# Mutating a nanobody against a DUF2442 protein

The starting design is a nanobody that sits on a bacterial DUF2442 domain-containing protein mainly through its CDR3 loop.

Target: MPRPIQVKPLENYRIWVKFSDGVEGTIDLSYLVGHGVFALWNDYQEFQKVRIGSSGEIAWSEDIDICPDAIYLKITGQKPEDLFPRLRELSVQHA

Starting nanobody: EVKLVESGGGLVQPGGSLRLSCAASGFISSNTNYAWYRQTPGKQRDLVADITDDGSTNYGDSVKGRFTISRDNTKNTVYLQMNSLKPEDTAVYYCTAKTSTLDPFNIRYRSWGQGTQVTVSS

This is the structural model for those sequences.
Amino acid sequence: MPRPIQVKPLENYRIWVKFSDGVEGTIDLSYLVGHGVFALWNDYQEFQKVRIGSSGEIAWSEDIDICPDAIYLKITGQKPEDLFPRLRELSVQHA
Amino acid sequence: EVKLVESGGGLVQPGGSLRLSCAASGFISSNTNYAWYRQTPGKQRDLVADITDDGSTNYGDSVKGRFTISRDNTKNTVYLQMNSLKPEDTAVYYCTAKTSTLDPFNIRYRSWGQGTQVTVSS
């Protein structure tokens, strides 16, 4: 899987992410704001802390992160099964 | 949202034992990891122990061999068995759960309990 190489916070609770294969795009996280732990983002400076963590995760803190594979699939419109044969096997088992 | 309620804290003499419990409720994903942290006044919270969804455990150096973390997934409960307690173990102990949202991004987030006081003094 391509890895994230850059992340930037944008206005309106969006983030821009660039991956090692040149794929880039923006995702909108505004639907989370104010809910539970994400009330932290009512202070926009907290949202602006997004970075690439030591394990390659997209993180705001030790307490909030996103797996970058989910972002990549959203940006490219691909399904997990198209990129991960083992996920294809697991999806069949859950059905 | 996950809600965490700790219990089992109290006053104990040096060398004694306590067992902390933490009951988790709400949506708890299968990949949830639990941990215990502790905090003394004026200091940052320190990791005491964690347990991953596959049962793997990790301990802070100061508690290895004395404390044991375990989980009961049928009750969504995590435990901390504390043996050979020392005055330096005095702290507020916090249960945490790091779990995923149900949305398309499966965002990982950590919820914190209110804490339970453990006091080790003669």

All structures and outcomes here are computed, and none has been confirmed by experiment. Numbering is sequential along each chain, and residues are the nanobody's unless marked as the target's.

Phe105 rests on a largely hydrophobic patch that includes target Ile27, Leu29 and Tyr31. Ile107 contacts target Leu32, Phe38 and Ile66, while Tyr109 covers target Val37 and Phe38. Arg108 and Arg110 pair backbone to backbone with target Asp65 and Asp63, respectively. Salt bridges join Lys98 to target Asp65 and Arg110 to target Asp63.

Each mutant is built on the running best and compared with it.

## R108K/R110K

Q: Can lysines replace two CDR3 arginines?

A: The mutant ranks worse. The arginines paired with target Asp65 and Asp63, whereas the lysine version cannot be placed reliably. Positive charge alone seems insufficient at one or both positions.

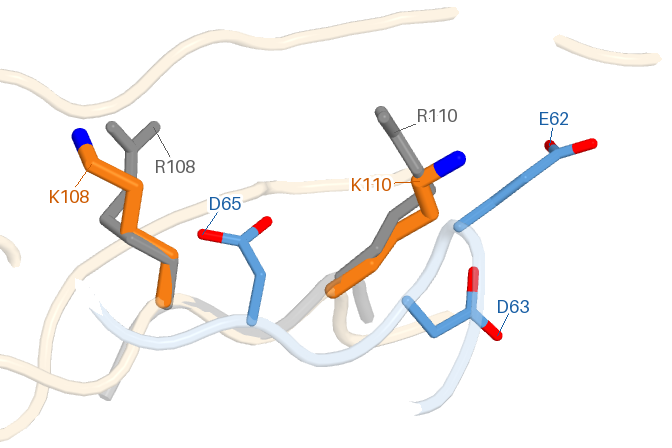
R108K/R110K near target Glu62, Asp63 and Asp65, with old side chains gray, new ones orange and target residues blue. Dashes in these pictures mark polar contacts in a single prediction; a bond that most other predictions lack is treated as absent in the text.

## F105V/I107V

Q: What if two hydrophobic CDR3 residues shrink to valine?

A: Computed binding goes up, making this the running best. Val107 keeps isoleucine's partners. Val105 trades the ring's broad contacts for packing against target Ile66 and a hydrogen bond from its backbone to target Tyr31. The loop may seat better, though this pair cannot show which mutation matters.

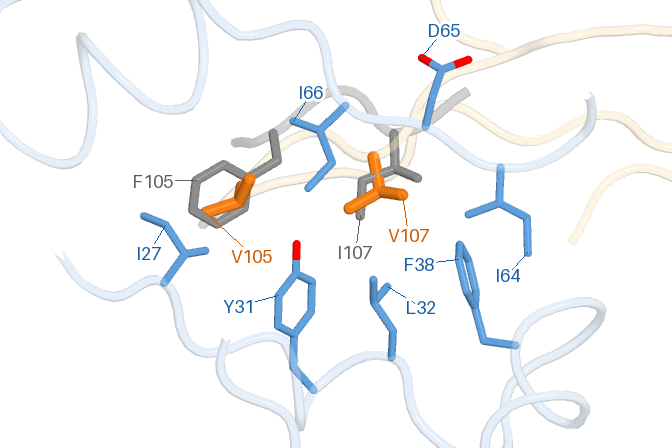
F105V/I107V among target residues including Tyr31, Leu32, Phe38 and Ile66.

## L102V/R108Y

Q: How does CDR3 fare with valine at 102 and tyrosine at 108?

A: The pair is computed to be unfavorable. Position 102 still only grazes target Tyr31, and Tyr108 keeps the backbone bond to target Asp65, but Val105 loses target Ile66. Removing a positive charge beside an aspartate may contribute.

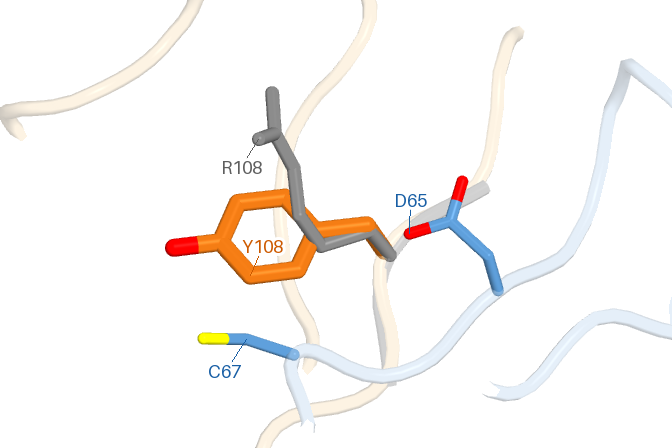
R108Y beside target Asp65 and Cys67.

## V105M/V107K

Q: What happens when the new valines become methionine and lysine?

A: Computed binding goes down sharply. The valines contacted target Leu32, Phe38 and Ile66 between them, and no dependable arrangement emerges without them. Burying lysine's charge against those nonpolar residues is a plausible cost, although methionine may share responsibility.

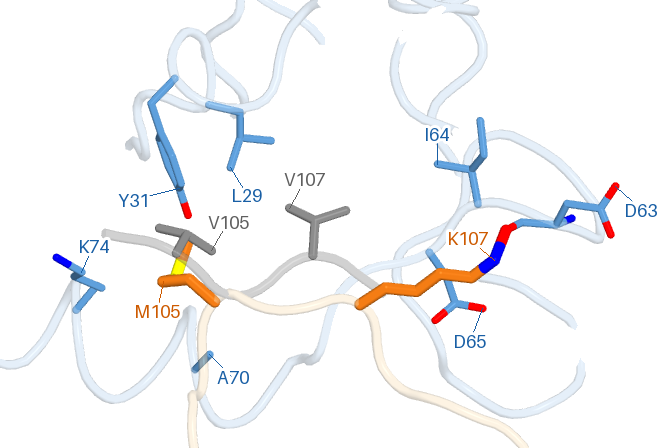
V105M/V107K with target residues including Leu29, Tyr31, Asp65 and Lys74.

## P104I/R108H

Q: How do isoleucine at 104 and histidine at 108 affect CDR3?

A: They are predicted to destabilize the complex greatly. Position 104 shifts from target Tyr31 to target Lys74. His108 adds a hydrogen bond to target Asp65, but Lys98 loses target Glu62 and Thr101 loses target Phe38. Proline's rigid ring may have held the loop in shape.

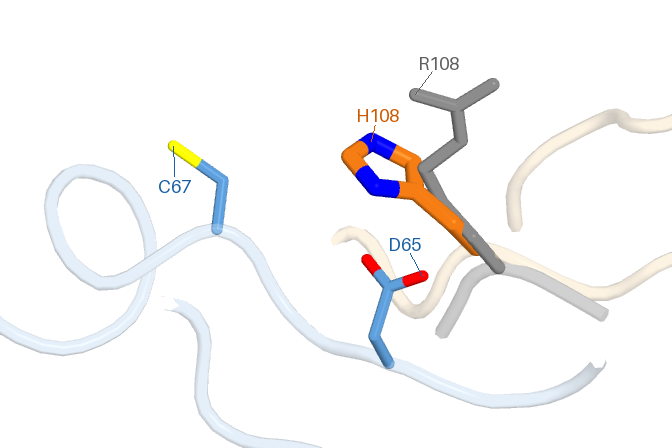
R108H beside target Asp65 and Cys67.

## P104A/R110Y

Q: What about alanine at 104, together with tyrosine at 110?

A: This mutant ranks far worse. Pro104 leaned on target Tyr31, and Arg110 formed a salt bridge with target Asp63 that neutral tyrosine cannot make. Either loss could matter, but the modelled placement is too uncertain to tell.

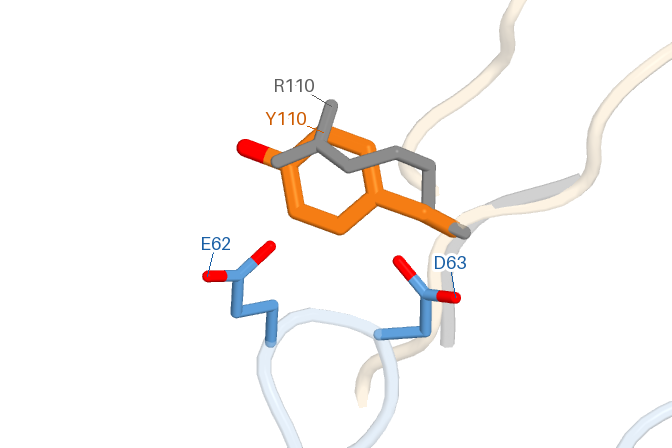
R110Y near target Glu62 and Asp63.

## D53S/K98R

Q: What follows from serine at 53 in CDR2 and arginine at 98 in CDR3?

A: The pair is predicted to be advantageous and is carried forward. Neither residue at 53 has a persistent target contact. Arg98 keeps the hydrogen bond to the backbone of target Glu62 but drops the salt bridge to target Asp65, while Arg110 gains one to target Glu62. The charges may now be better arranged along this acidic stretch.

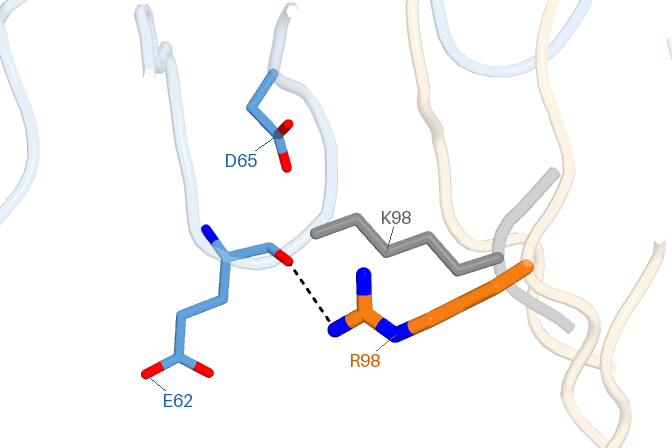
K98R near target Glu62 and Asp65.

## T52S/S100R

Q: How do serine at 52 in CDR2 and arginine at 100 in CDR3 perform?

A: Computed binding goes down. Position 52 stays out of steady contact, and Arg100, replacing an unengaged serine, merely brushes target Ala95. Target Tyr31 picks up Asp103 but loses its packing with Pro104 and its bond to Val105, perhaps a poor exchange.

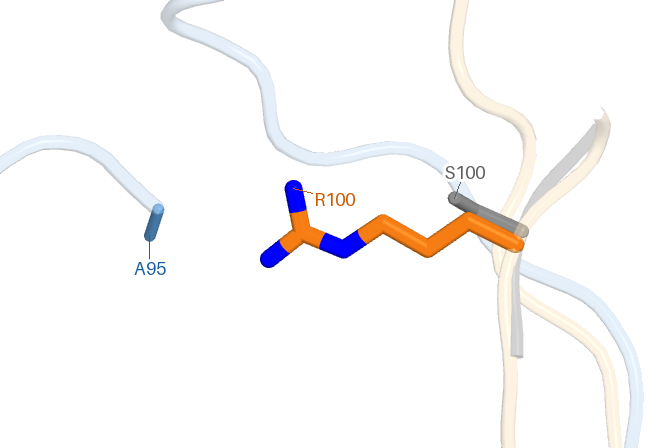
S100R near target Ala95.

## L102A

Q: What does trimming Leu102 in CDR3 to alanine do?

A: It is predicted to stabilize the complex and joins the running best. Both residues only graze target Tyr31. Elsewhere, Arg98 gains a salt bridge to target Asp63, Trp112 loses its hydrogen bond to that aspartate, and Arg110 loses its bridge to target Glu62. These contacts do not clearly explain the gain.

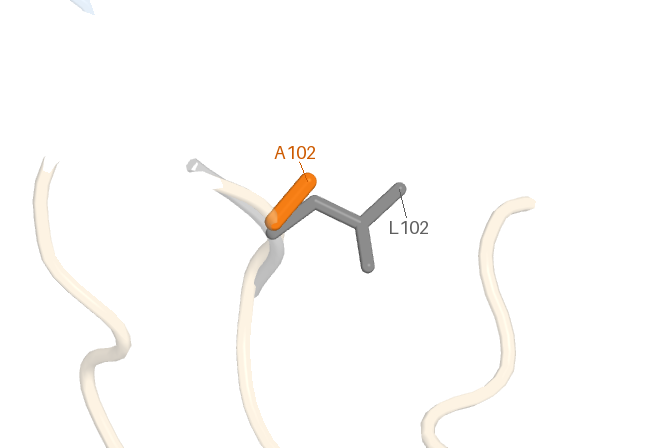
L102A, with no target residue close enough to draw.

## T96Q/R98H

Q: Do glutamine and histidine suit the start of CDR3?

A: They are predicted to be highly damaging. Thr96 scarcely reached target Ala95, but Arg98 engaged target Glu62, Asp63, His94 and Ala95. Neither replacement holds a contact, and Arg110 loses its salt bridge to target Asp63. Histidine, shorter and mostly neutral, probably cannot do arginine's job.

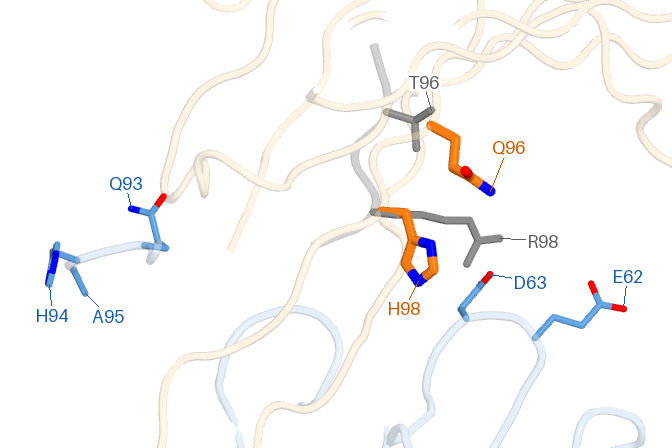
T96Q/R98H with target Glu62, Asp63, Gln93, His94 and Ala95.

## A35L/R108L

Q: What if leucine enters both CDR1 and CDR3?

A: The result is computed to be very unfavorable. Ala35 sat against target Ala95, while Arg108 had a salt bridge to target Asp65 and a hydrogen bond to the backbone of target Leu90. Leucine's side chain can make neither and might be crowded at 35, but there is no trustworthy pose to check.

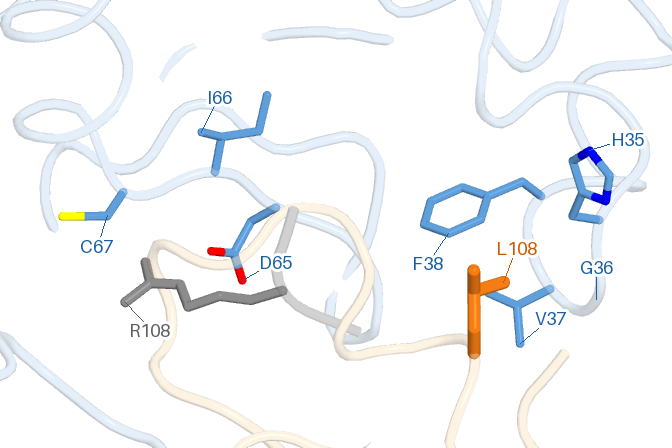
R108L laid onto the earlier design's pose, with target residues including Phe38, Asp65 and Cys67.

## D103Y/R110N

Q: How does CDR3 respond to tyrosine at 103 and asparagine at 110?

A: The mutant ranks much worse. Position 103 remains marginal at target Tyr31. Asn110 keeps the backbone pairing and adds hydrogen bonds, yet target Asp63 loses its salt bridges to both 98 and 110. Neutral hydrogen bonds may be poor substitutes here.

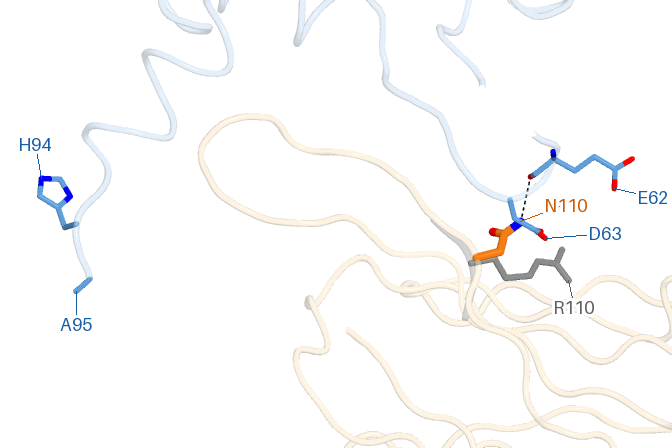
R110N with target Glu62, Asp63, His94 and Ala95.

## A97F/D103F

Q: What comes of adding two phenylalanines to CDR3?

A: They are predicted to destabilize the complex. Position 97 loses its faint touch on target Ala95, and 103 still only skims target Tyr31. The rings seem to add bulk without useful packing, while Arg98 loses its bridge to target Asp63 and Val105 leaves target Ile27.

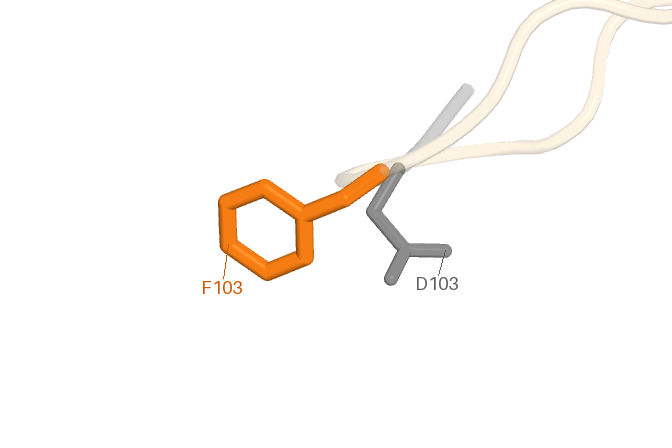
D103F, with no target residue near enough to draw.

## V105F

Q: What if position 105 alone returns to phenylalanine?

A: Computed binding goes down steeply. The ring keeps target Ile27, Leu29 and Lys74, but contact with target Ile66 and the bond to target Tyr31 disappear. Arg98 also switches from target Asp63 to target Asp65. This single mutation isolates valine's value, probably because its small size lets the backbone approach closely.

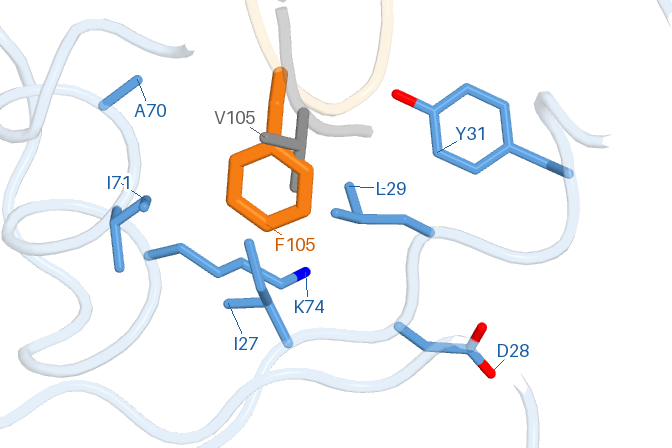
V105F among target residues including Ile27, Leu29, Tyr31 and Lys74.

## P104M

Q: Can methionine stand in for Pro104?

A: The swap is predicted to be severely damaging. Packing against target Tyr31 gives way to a glancing contact with target Ala70. Val105 loses its bond to target Tyr31, Thr101 leaves target Leu32, and Arg98 loses its bridge to target Asp63. Such scattered losses suggest that proline organizes the loop, consistent with both earlier mutants at 104.

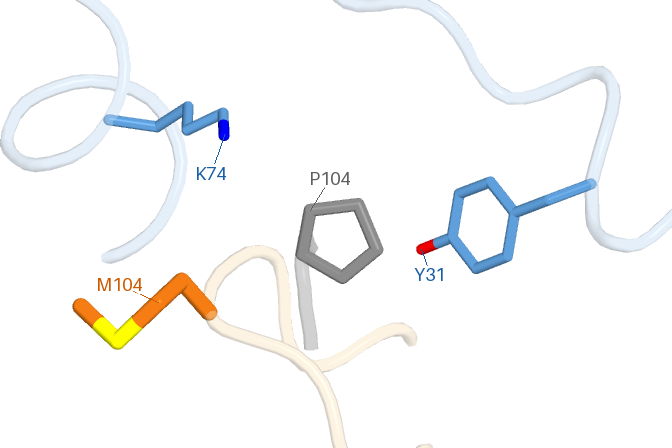
P104M near target Tyr31 and Lys74.

## R98K

Q: What if position 98 alone returns to lysine?

A: It ranks worse. Lys98 still bonds to the backbone of target Glu62, but it bridges to target Asp65 instead of Asp63 and loses target His94 and Ala95. Arginine's broad guanidinium group apparently reaches more partners, which supports a role for K98R in the earlier gain.

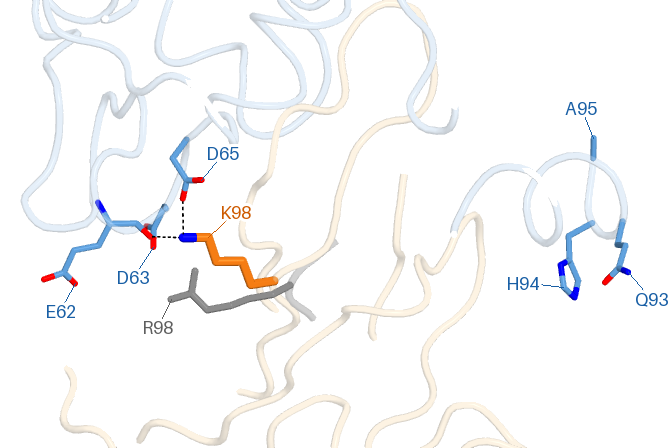
R98K with target residues including Glu62, Asp63, Asp65, His94 and Ala95.

## D53S/K98R/L102A/F105V/I107V

The overall best carries these five mutations. It ranks far better than the start, and its interface is predicted with confidence.

Final nanobody: EVKLVESGGGLVQPGGSLRLSCAASGFISSNTNYAWYRQTPGKQRDLVADITSDGSTNYGDSVKGRFTISRDNTKNTVYLQMNSLKPEDTAVYYCTARTSTADPVNVRYRSWGQGTQVTVSS

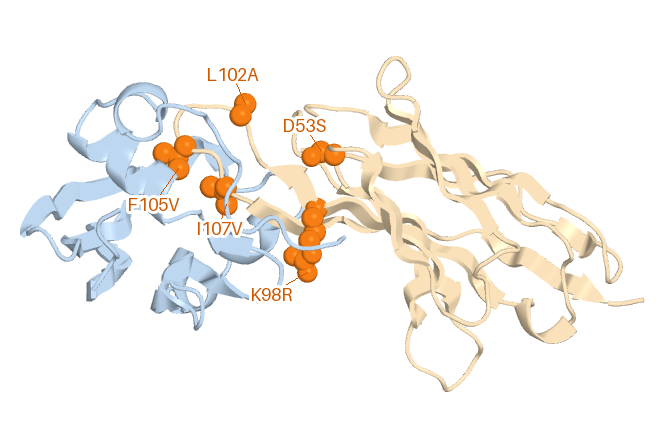
The final complex, with the target pale blue, the nanobody pale orange and the mutated side chains as orange spheres.

On the target's hydrophobic surface, the predictions favor rigid Pro104 against target Tyr31, followed by compact Val105. Nonpolar Val107, along with Thr101 and Tyr109, covers the area around target Phe38. At the fringe, alanine is preferred to leucine at 102. Neither I107V nor D53S was tested alone.

Along the target's acidic stretch, the predictions favor arginine at 98, 108 and 110, with the last two combining salt bridges and backbone pairing. Asn33, Ala35 and Asp50 add modelled contacts to the target's tail, from Gln93 to Ala95.

The predictions argue most directly against replacing Pro104, restoring phenylalanine at 105 or using lysine at 98. Paired mutations also caution against a charge at 107, aromatic rings at 103 and giving up Arg108 or Arg110.